How do you cover a surface where aromatic and aliphatic side chains sit right beside a run of acidic ones? Nonpolar groups benefit from burial, while carboxylates pay for losing their water unless they get a polar partner. That is the problem at this site on a GIY-YIG nuclease family protein from Rhodospirillales, and the binder here is a nanobody. Every structure and binding outcome below is computed, with nothing measured at the bench.

Target sequence: MFFKSAAKKMSQLGKPVDPNWARNDKGKFFRFINLAPENQGLEGQSGVYVIWHGGVRPAWVFVGTSRNLARDLQWCRENEDIMYFERFGGLFVSWCFIRKEFQAGAARYLTQVSKPQVENPLAPTAAVEAIPVLLPGAKPA

Starting nanobody: QLQLVESGGGLVQAGGSMRLSCAASRNIHHYVVGWHRQAPGKQRELVAKIYGYSTDYADSVKGRFTISRDNTKNTVYLQMNSLKVEDTAVYYCAALSLRLKEEYWGQGTQVTVSS

This is the structural model for those sequences.
Amino acid sequence: MFFKSAAKKMSQLGKPVDPNWARNDKGKFFRFINLAPENQGLEGQSGVYVIWHGGVRPAWVFVGTSRNLARDLQWCRENEDIMYFERFGGLFVSWCFIRKEFQAGAARYLTQVSKPQVENPLAPTAAVEAIPVLLPGAKPA
Amino acid sequence: QLQLVESGGGLVQAGGSMRLSCAASRNIHHYVVGWHRQAPGKQRELVAKIYGYSTDYADSVKGRFTISRDNTKNTVYLQMNSLKVEDTAVYYCAALSLRLKEEYWGQGTQVTVSS
Repeated sequence: MFFKSAAKKMSQLGKPVDPNWARNDKGKFFRFINLAPENQGLEGQSGVYVIWHGGVRPAWVFVGTSRNLARDLQWCRENEDIMYFERFGGLFVSWCFIRKEFQAGAARYLTQVSKPQVENPLAPTAAVEAIPVLLPGAKPA
Repeated sequence: QLQLVESGGGLVQAGGSMRLSCAASRNIHHYVVGWHRQAPGKQRELVAKIYGYSTDYADSVKGRFTISRDNTKNTVYLQMNSLKVEDTAVYYCAALSLRLKEEYWGQGTQVTVSS
């Protein structure tokens, strides 16, 4: 139960948990260039987000936390370092509404396992306890 | 090339407030922008940084200083409240692109806090 108000030892500690990554009404992840964050209820919402590209060799592009997902995803749309990767089969995005106290730990874990092409210079450091969560589309082991 | 120009520095009494501006010659939306300061006889230290809308602060200024941005003006601000004599320093704006490995600095602006 990562998503409770307190960090707890759970039977899932050490195994990544699916944080329920957002999908559109067809069950697919969002094409970043087509995203209208206001139509997804993201204004004022906090969470963790992940951006990746498709193509022949898909790769993770960016991991971030946000106190306002609509504002921050719009910023990412305007970030030339991130949008550079649109050329590699298109950018995709998803988010989860993990509780604020767990967001840094989840982002740290996701950053370590995905090794994003665009470094987040405010990514949580080793002082933050990593919280194992699955990447978008990943299956539990 | 990117040019950064700081403004807003000067003399202020302890307990006062001051806002520094860092105007960029072009869009710095994807840069990490930071304020650093160097007091006489001390090493330059990071005071605050901003990347997108995410921010981080040195412990010595938390709760007193606020970094913010106005992307329509390519400008980053440092609002400094409850100023102390210890805040006296030359303040520098810096912009860093990690992907391009580019680092740009302004010339600095003097802030002097009198008791």

Residues are numbered sequentially along each chain, without an antibody numbering scheme. In the starting model, H29 and H30 of the binder's CDR1 lie along target W75 and the stretch from E78 to D81, while V32 meets target P121. In CDR2, Y51 sits against target F62, W75, P121 and L122, Y53 rests on target R71 and W75, and K49 and S54 touch target L122. CDR3 puts L98 against target E119 and P121, and R99 in a salt bridge with target D81. Each trial mutates the best design so far and is judged against it.

Trial 1 is L98K, and this form of the binder is predicted to grip the target about as tightly as the start. Leucine's packing against target E119 and P121 gives way to a salt bridge with E119, and binder H30 loses touch with target N79. The ion pair may roughly repay the lost packing. The mutation is not kept.

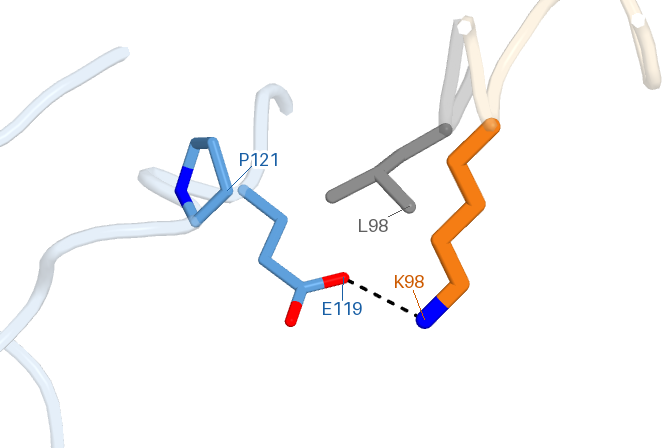
L98K beside target E119 and P121, with the old side chain in gray, the new one in orange and target residues in blue. In every panel, a dashed line is a polar contact in that particular model; the text counts only contacts that most of the models share.

Trial 2, G52M+R99V, has severely compromised predicted affinity. Binder G52 only grazes target W75, while R99 pairs with target D81, and the variant cannot be placed reliably. Methionine may crowd a tight turn, and valine cannot form the salt bridge, but the trial does not separate these effects.

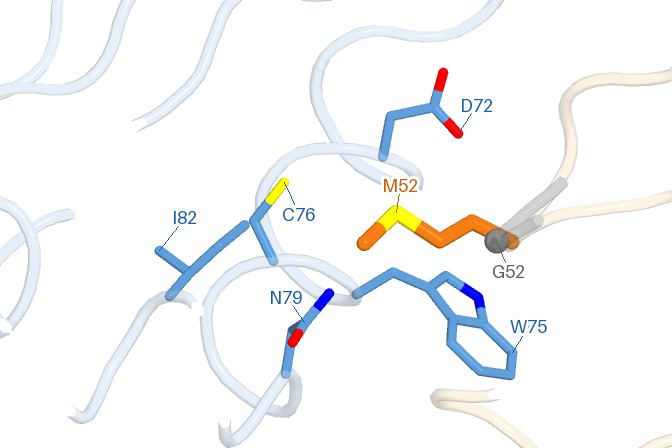
The G52M site with target D72, W75, C76, N79 and I82.

In trial 3, Y51E+Y53I, modelled binding moves sharply downward. Both tyrosines originally lean on target W75 and its neighbors. The variant docks differently, with E51 forming a salt bridge to target R57 and I53 finding no consistent partner. Losing both rings probably undermines the original pose, and the new ion pair does not make up for it.

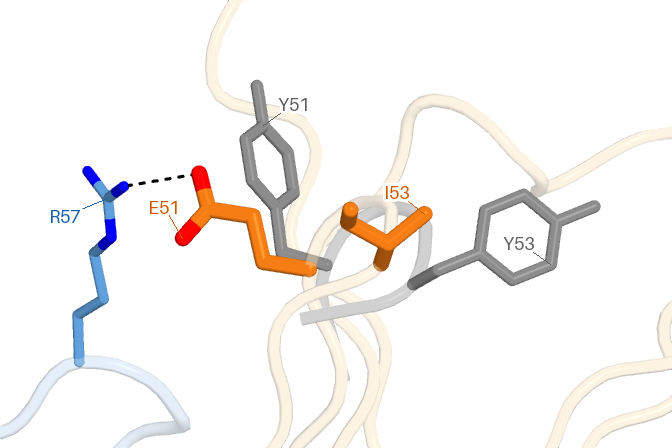
Y51E+Y53I near target R57, with the old binder laid onto the new pose.

Trial 4, Y53T, is a predicted regression from the best design so far. Threonine trades the ring's contacts with target R71 and W75 for packing and hydrogen bonds at D72. Elsewhere, binder H30 leaves target N79 and binder L98 leaves target P121. The new polar contacts apparently fail to cover these scattered losses.

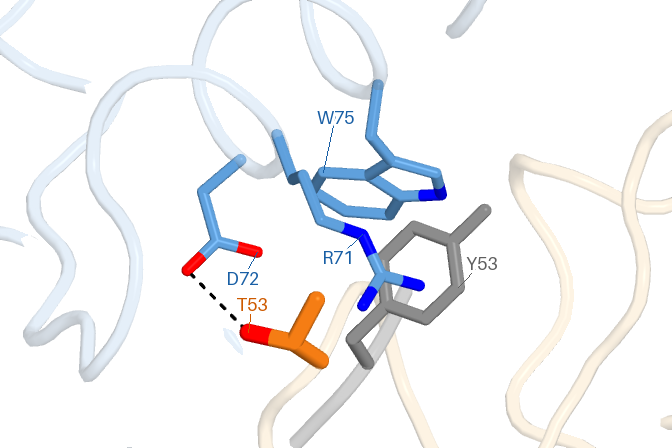
Y53T alongside target R71, D72 and W75.

Trial 5 is Y51F+Y53R, a form expected to grip far less tightly. The tyrosine contacts around target W75 give way to a complex too uncertain to read. Phenylalanine removes only a hydroxyl, whereas arginine brings a positive charge to a position beside target R71. Repulsion is plausible, but either mutation could be responsible.

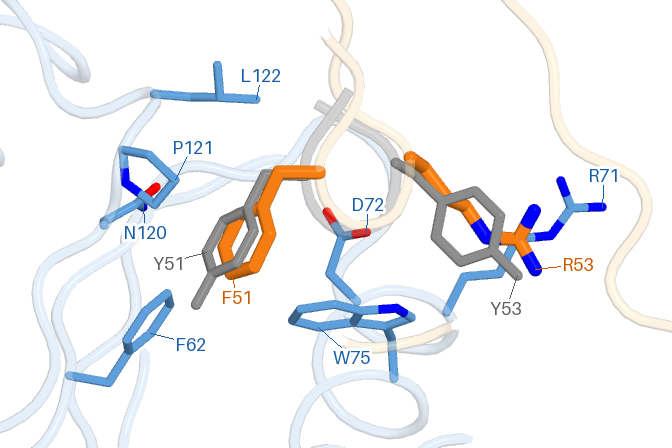
Y51F+Y53R among target residues including F62, R71, W75 and P121.

For trial 6, Y53L+R99L, computed affinity is heavily compromised. Leucine offers neither the flat ring that lies on target R71 and W75 nor the charge that pairs with target D81. No dependable pose emerges, so it is unclear which loss matters more.

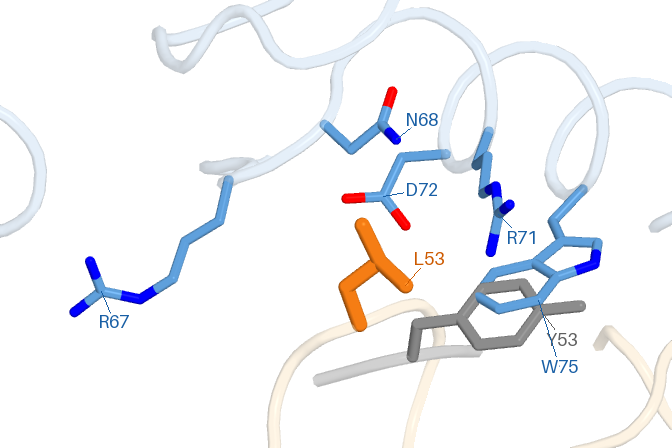
The Y53L site with target R67, N68, R71, D72 and W75.

After trial 7, Y51V+L98W, predicted binding falls a long way, and again the binding geometry is unresolved. Valine is probably too short to reach across target F62, W75, P121 and L122, and tryptophan may be too bulky for leucine's place by target E119 and P121. The starting sequence remains the best design so far.

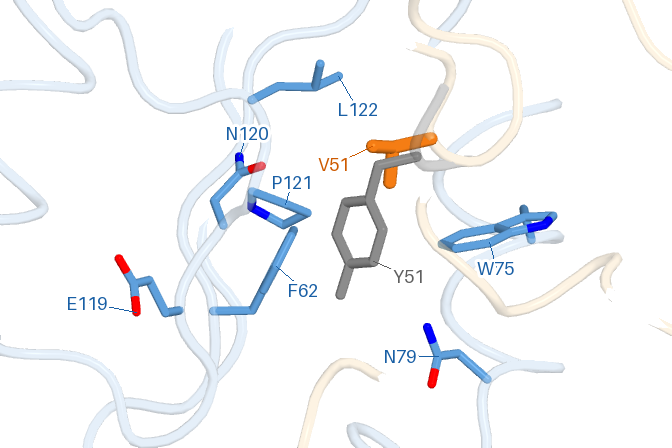
The Y51V site with target residues including F62, W75, P121 and L122.

Trial 8, H29R, is a predicted improvement. Arginine keeps the backbone hydrogen bond and packing with target W75, and turns histidine's hydrogen bond to target E78 into a salt bridge. Next door, binder H30 gains packing and hydrogen bonds with target W75. The benefit could come from the charge pair, from a better seated loop, or from both. H29R is carried forward.

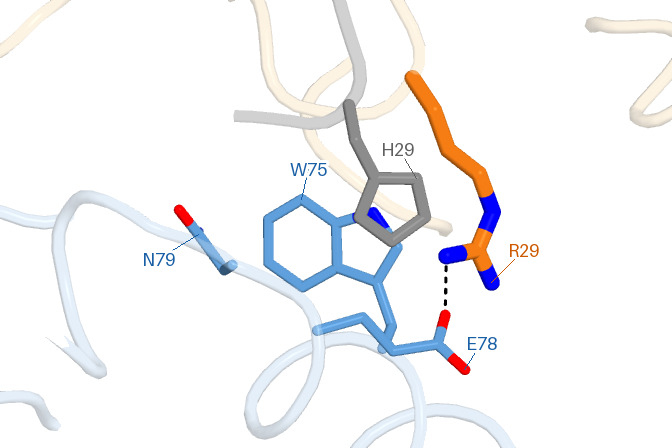
H29R next to target W75, E78 and N79.

Trial 9 is S54T, and this form is modelled as gripping less tightly. Serine and threonine both rest against target L122, so the contacts do not explain the drop. Serine stays.

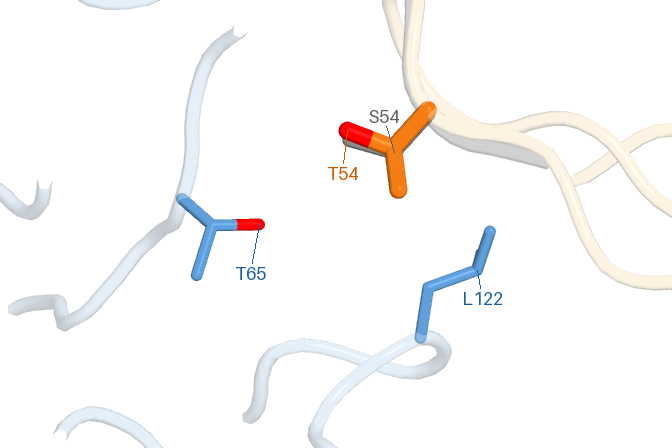
S54T with target T65 and L122.

With trial 10, K49L+L98V, predicted affinity improves. Binder K49 hydrogen bonds to the backbone of target P121 and lies against L122, whereas L49 only brushes L122. At position 98, leucine by now touches just target P121, while valine reaches V118, E119 and P121 and makes a backbone hydrogen bond to D81.

Other binder residues adjust too: R99 gains target F85, and R29 and H30 exchange some of their interactions with target W75 for packing on E78 and E80, respectively. The shorter valine may let CDR3 settle closer, although neither mutation is tested alone. Both are kept.

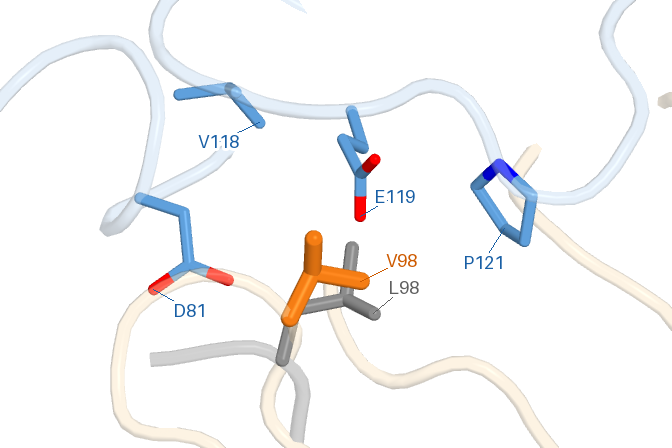
The L98V site with target D81, V118, E119 and P121.

In trial 11, H30F, computed binding moves neither clearly up nor down. Histidine lies against target N79 and E80, and phenylalanine against W75, E78 and N79. Meanwhile binder R29 loses its packing on target E78, and V98 its backbone hydrogen bond to target D81. It looks like an even exchange, and histidine is retained.

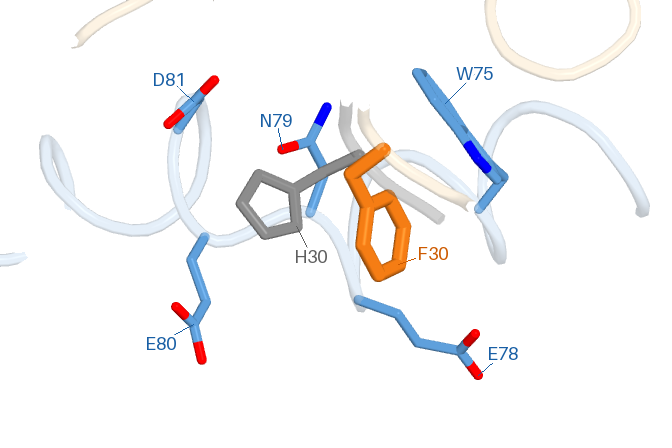
H30F beside target W75 and the stretch from E78 to D81.

Trial 12, R29E+S97R, is a modelled improvement on the best design so far. Binder S97 hardly reaches target D81, but R97 forms a salt bridge with it. E29 preserves the backbone hydrogen bond to target W75, yet replaces the salt bridge to E78 with two negative charges close together. Binder H30 shifts from target E80 toward W75 and E78, and V98 loses target P121.

The new salt bridge and the reseated H30 may outweigh the repulsion. Both mutations go forward, but the pair's result does not show that glutamate itself helps at position 29.

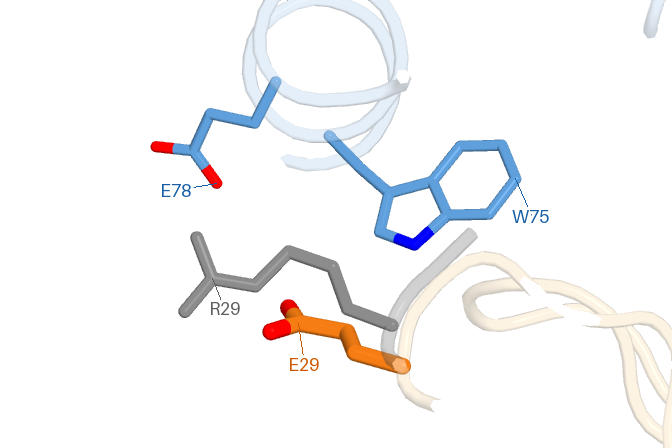
The R29E site with target W75 and E78.

Trial 13 is Y51D, and this form is predicted to hold the target far more weakly. At this stage the tyrosine contacts target F62, W75, N120, P121 and L122 and hydrogen bonds to N79. With aspartate, the model settles on no trustworthy arrangement. This mutation isolates position 51, and suggests that a short, charged side chain is a poor match for this largely nonpolar patch.

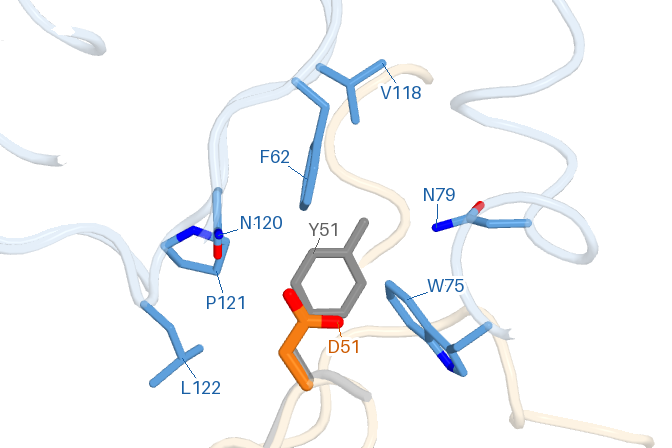
Y51D laid onto the earlier design's pose, with target residues including F62, W75, N79 and P121.

Trial 14, Y53N, leaves predicted affinity essentially unaltered. Tyrosine lies across target R71, D72 and W75, while asparagine keeps R71 and hydrogen bonds to D72. A ring therefore seems dispensable here. Threonine also bonds to D72 but loses R71, which might explain its poorer result, though it is tested in an earlier background. Y53 stays.

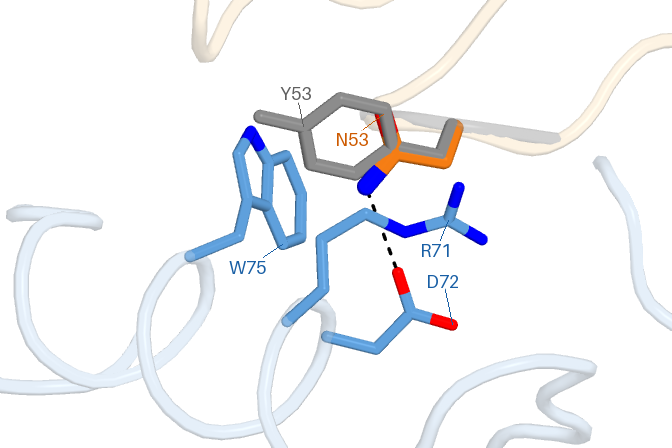
Y53N with target R71, D72 and W75.

In trial 15, V32Y, modelled binding moves downward. Both side chains touch target F2 and P121, but binder V98 loses target V118 and E119 while regaining P121. The larger ring seems to displace CDR3 without finding new partners of its own, and valine is retained.

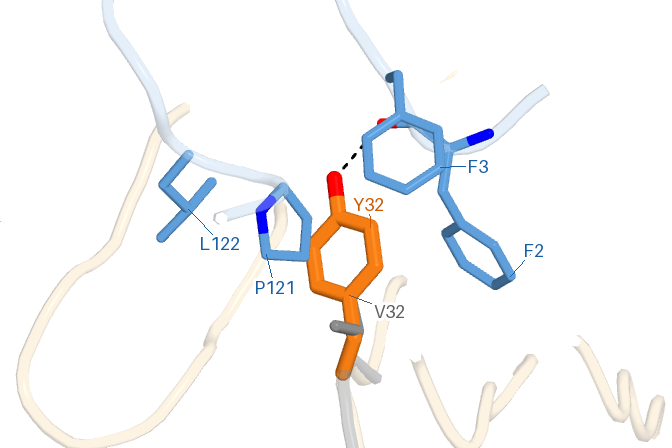
V32Y near target F2, F3, P121 and L122.

The best design overall is the one from trial 12, which is H29E+K49L+S97R+L98V relative to the start. Its predicted binding is far better than the starting design's, and its interface is modelled with confidence.

Final nanobody: QLQLVESGGGLVQAGGSMRLSCAASRNIEHYVVGWHRQAPGKQRELVALIYGYSTDYADSVKGRFTISRDNTKNTVYLQMNSLKVEDTAVYYCAALRVRLKEEYWGQGTQVTVSS

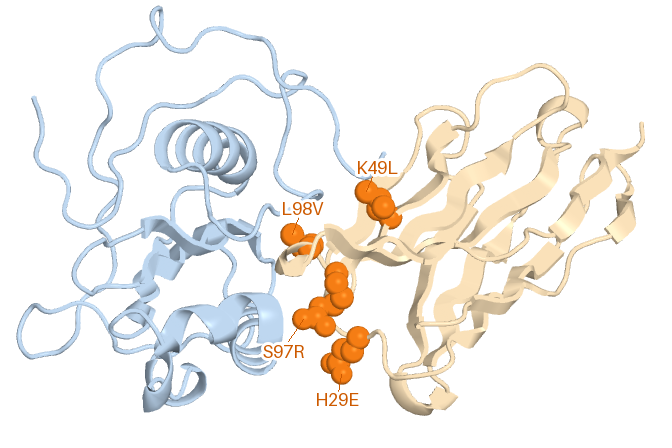
The whole final complex, with the target in pale blue, the binder in pale orange and side chains that differ from the start as orange spheres.

So what does this target want? The predictions favor a tyrosine at binder position 51, spanning target F62, W75, P121 and L122. In CDR3 they favor arginines at 97 and 99 around target D81, with R99 also lying on target Y84 and F85, and a compact valine at 98 against target V118 and E119. That support comes from paired mutations, so individual contributions are uncertain. The final model also engages the target's N-terminus: binder V32, L49, A94 and L96 gather around target F2, and binder D56 pairs with target K4.

There is more freedom elsewhere in the binder. Position 29 keeps its backbone hydrogen bond to target W75 with every side chain tried, 30 accepts histidine or phenylalanine, and 53 accepts tyrosine or asparagine. The predictions argue against an acid at 51, a bulky ring at 32 and threonine at 53 or 54, and they suggest caution about enlarging G52 or removing the charge from R99.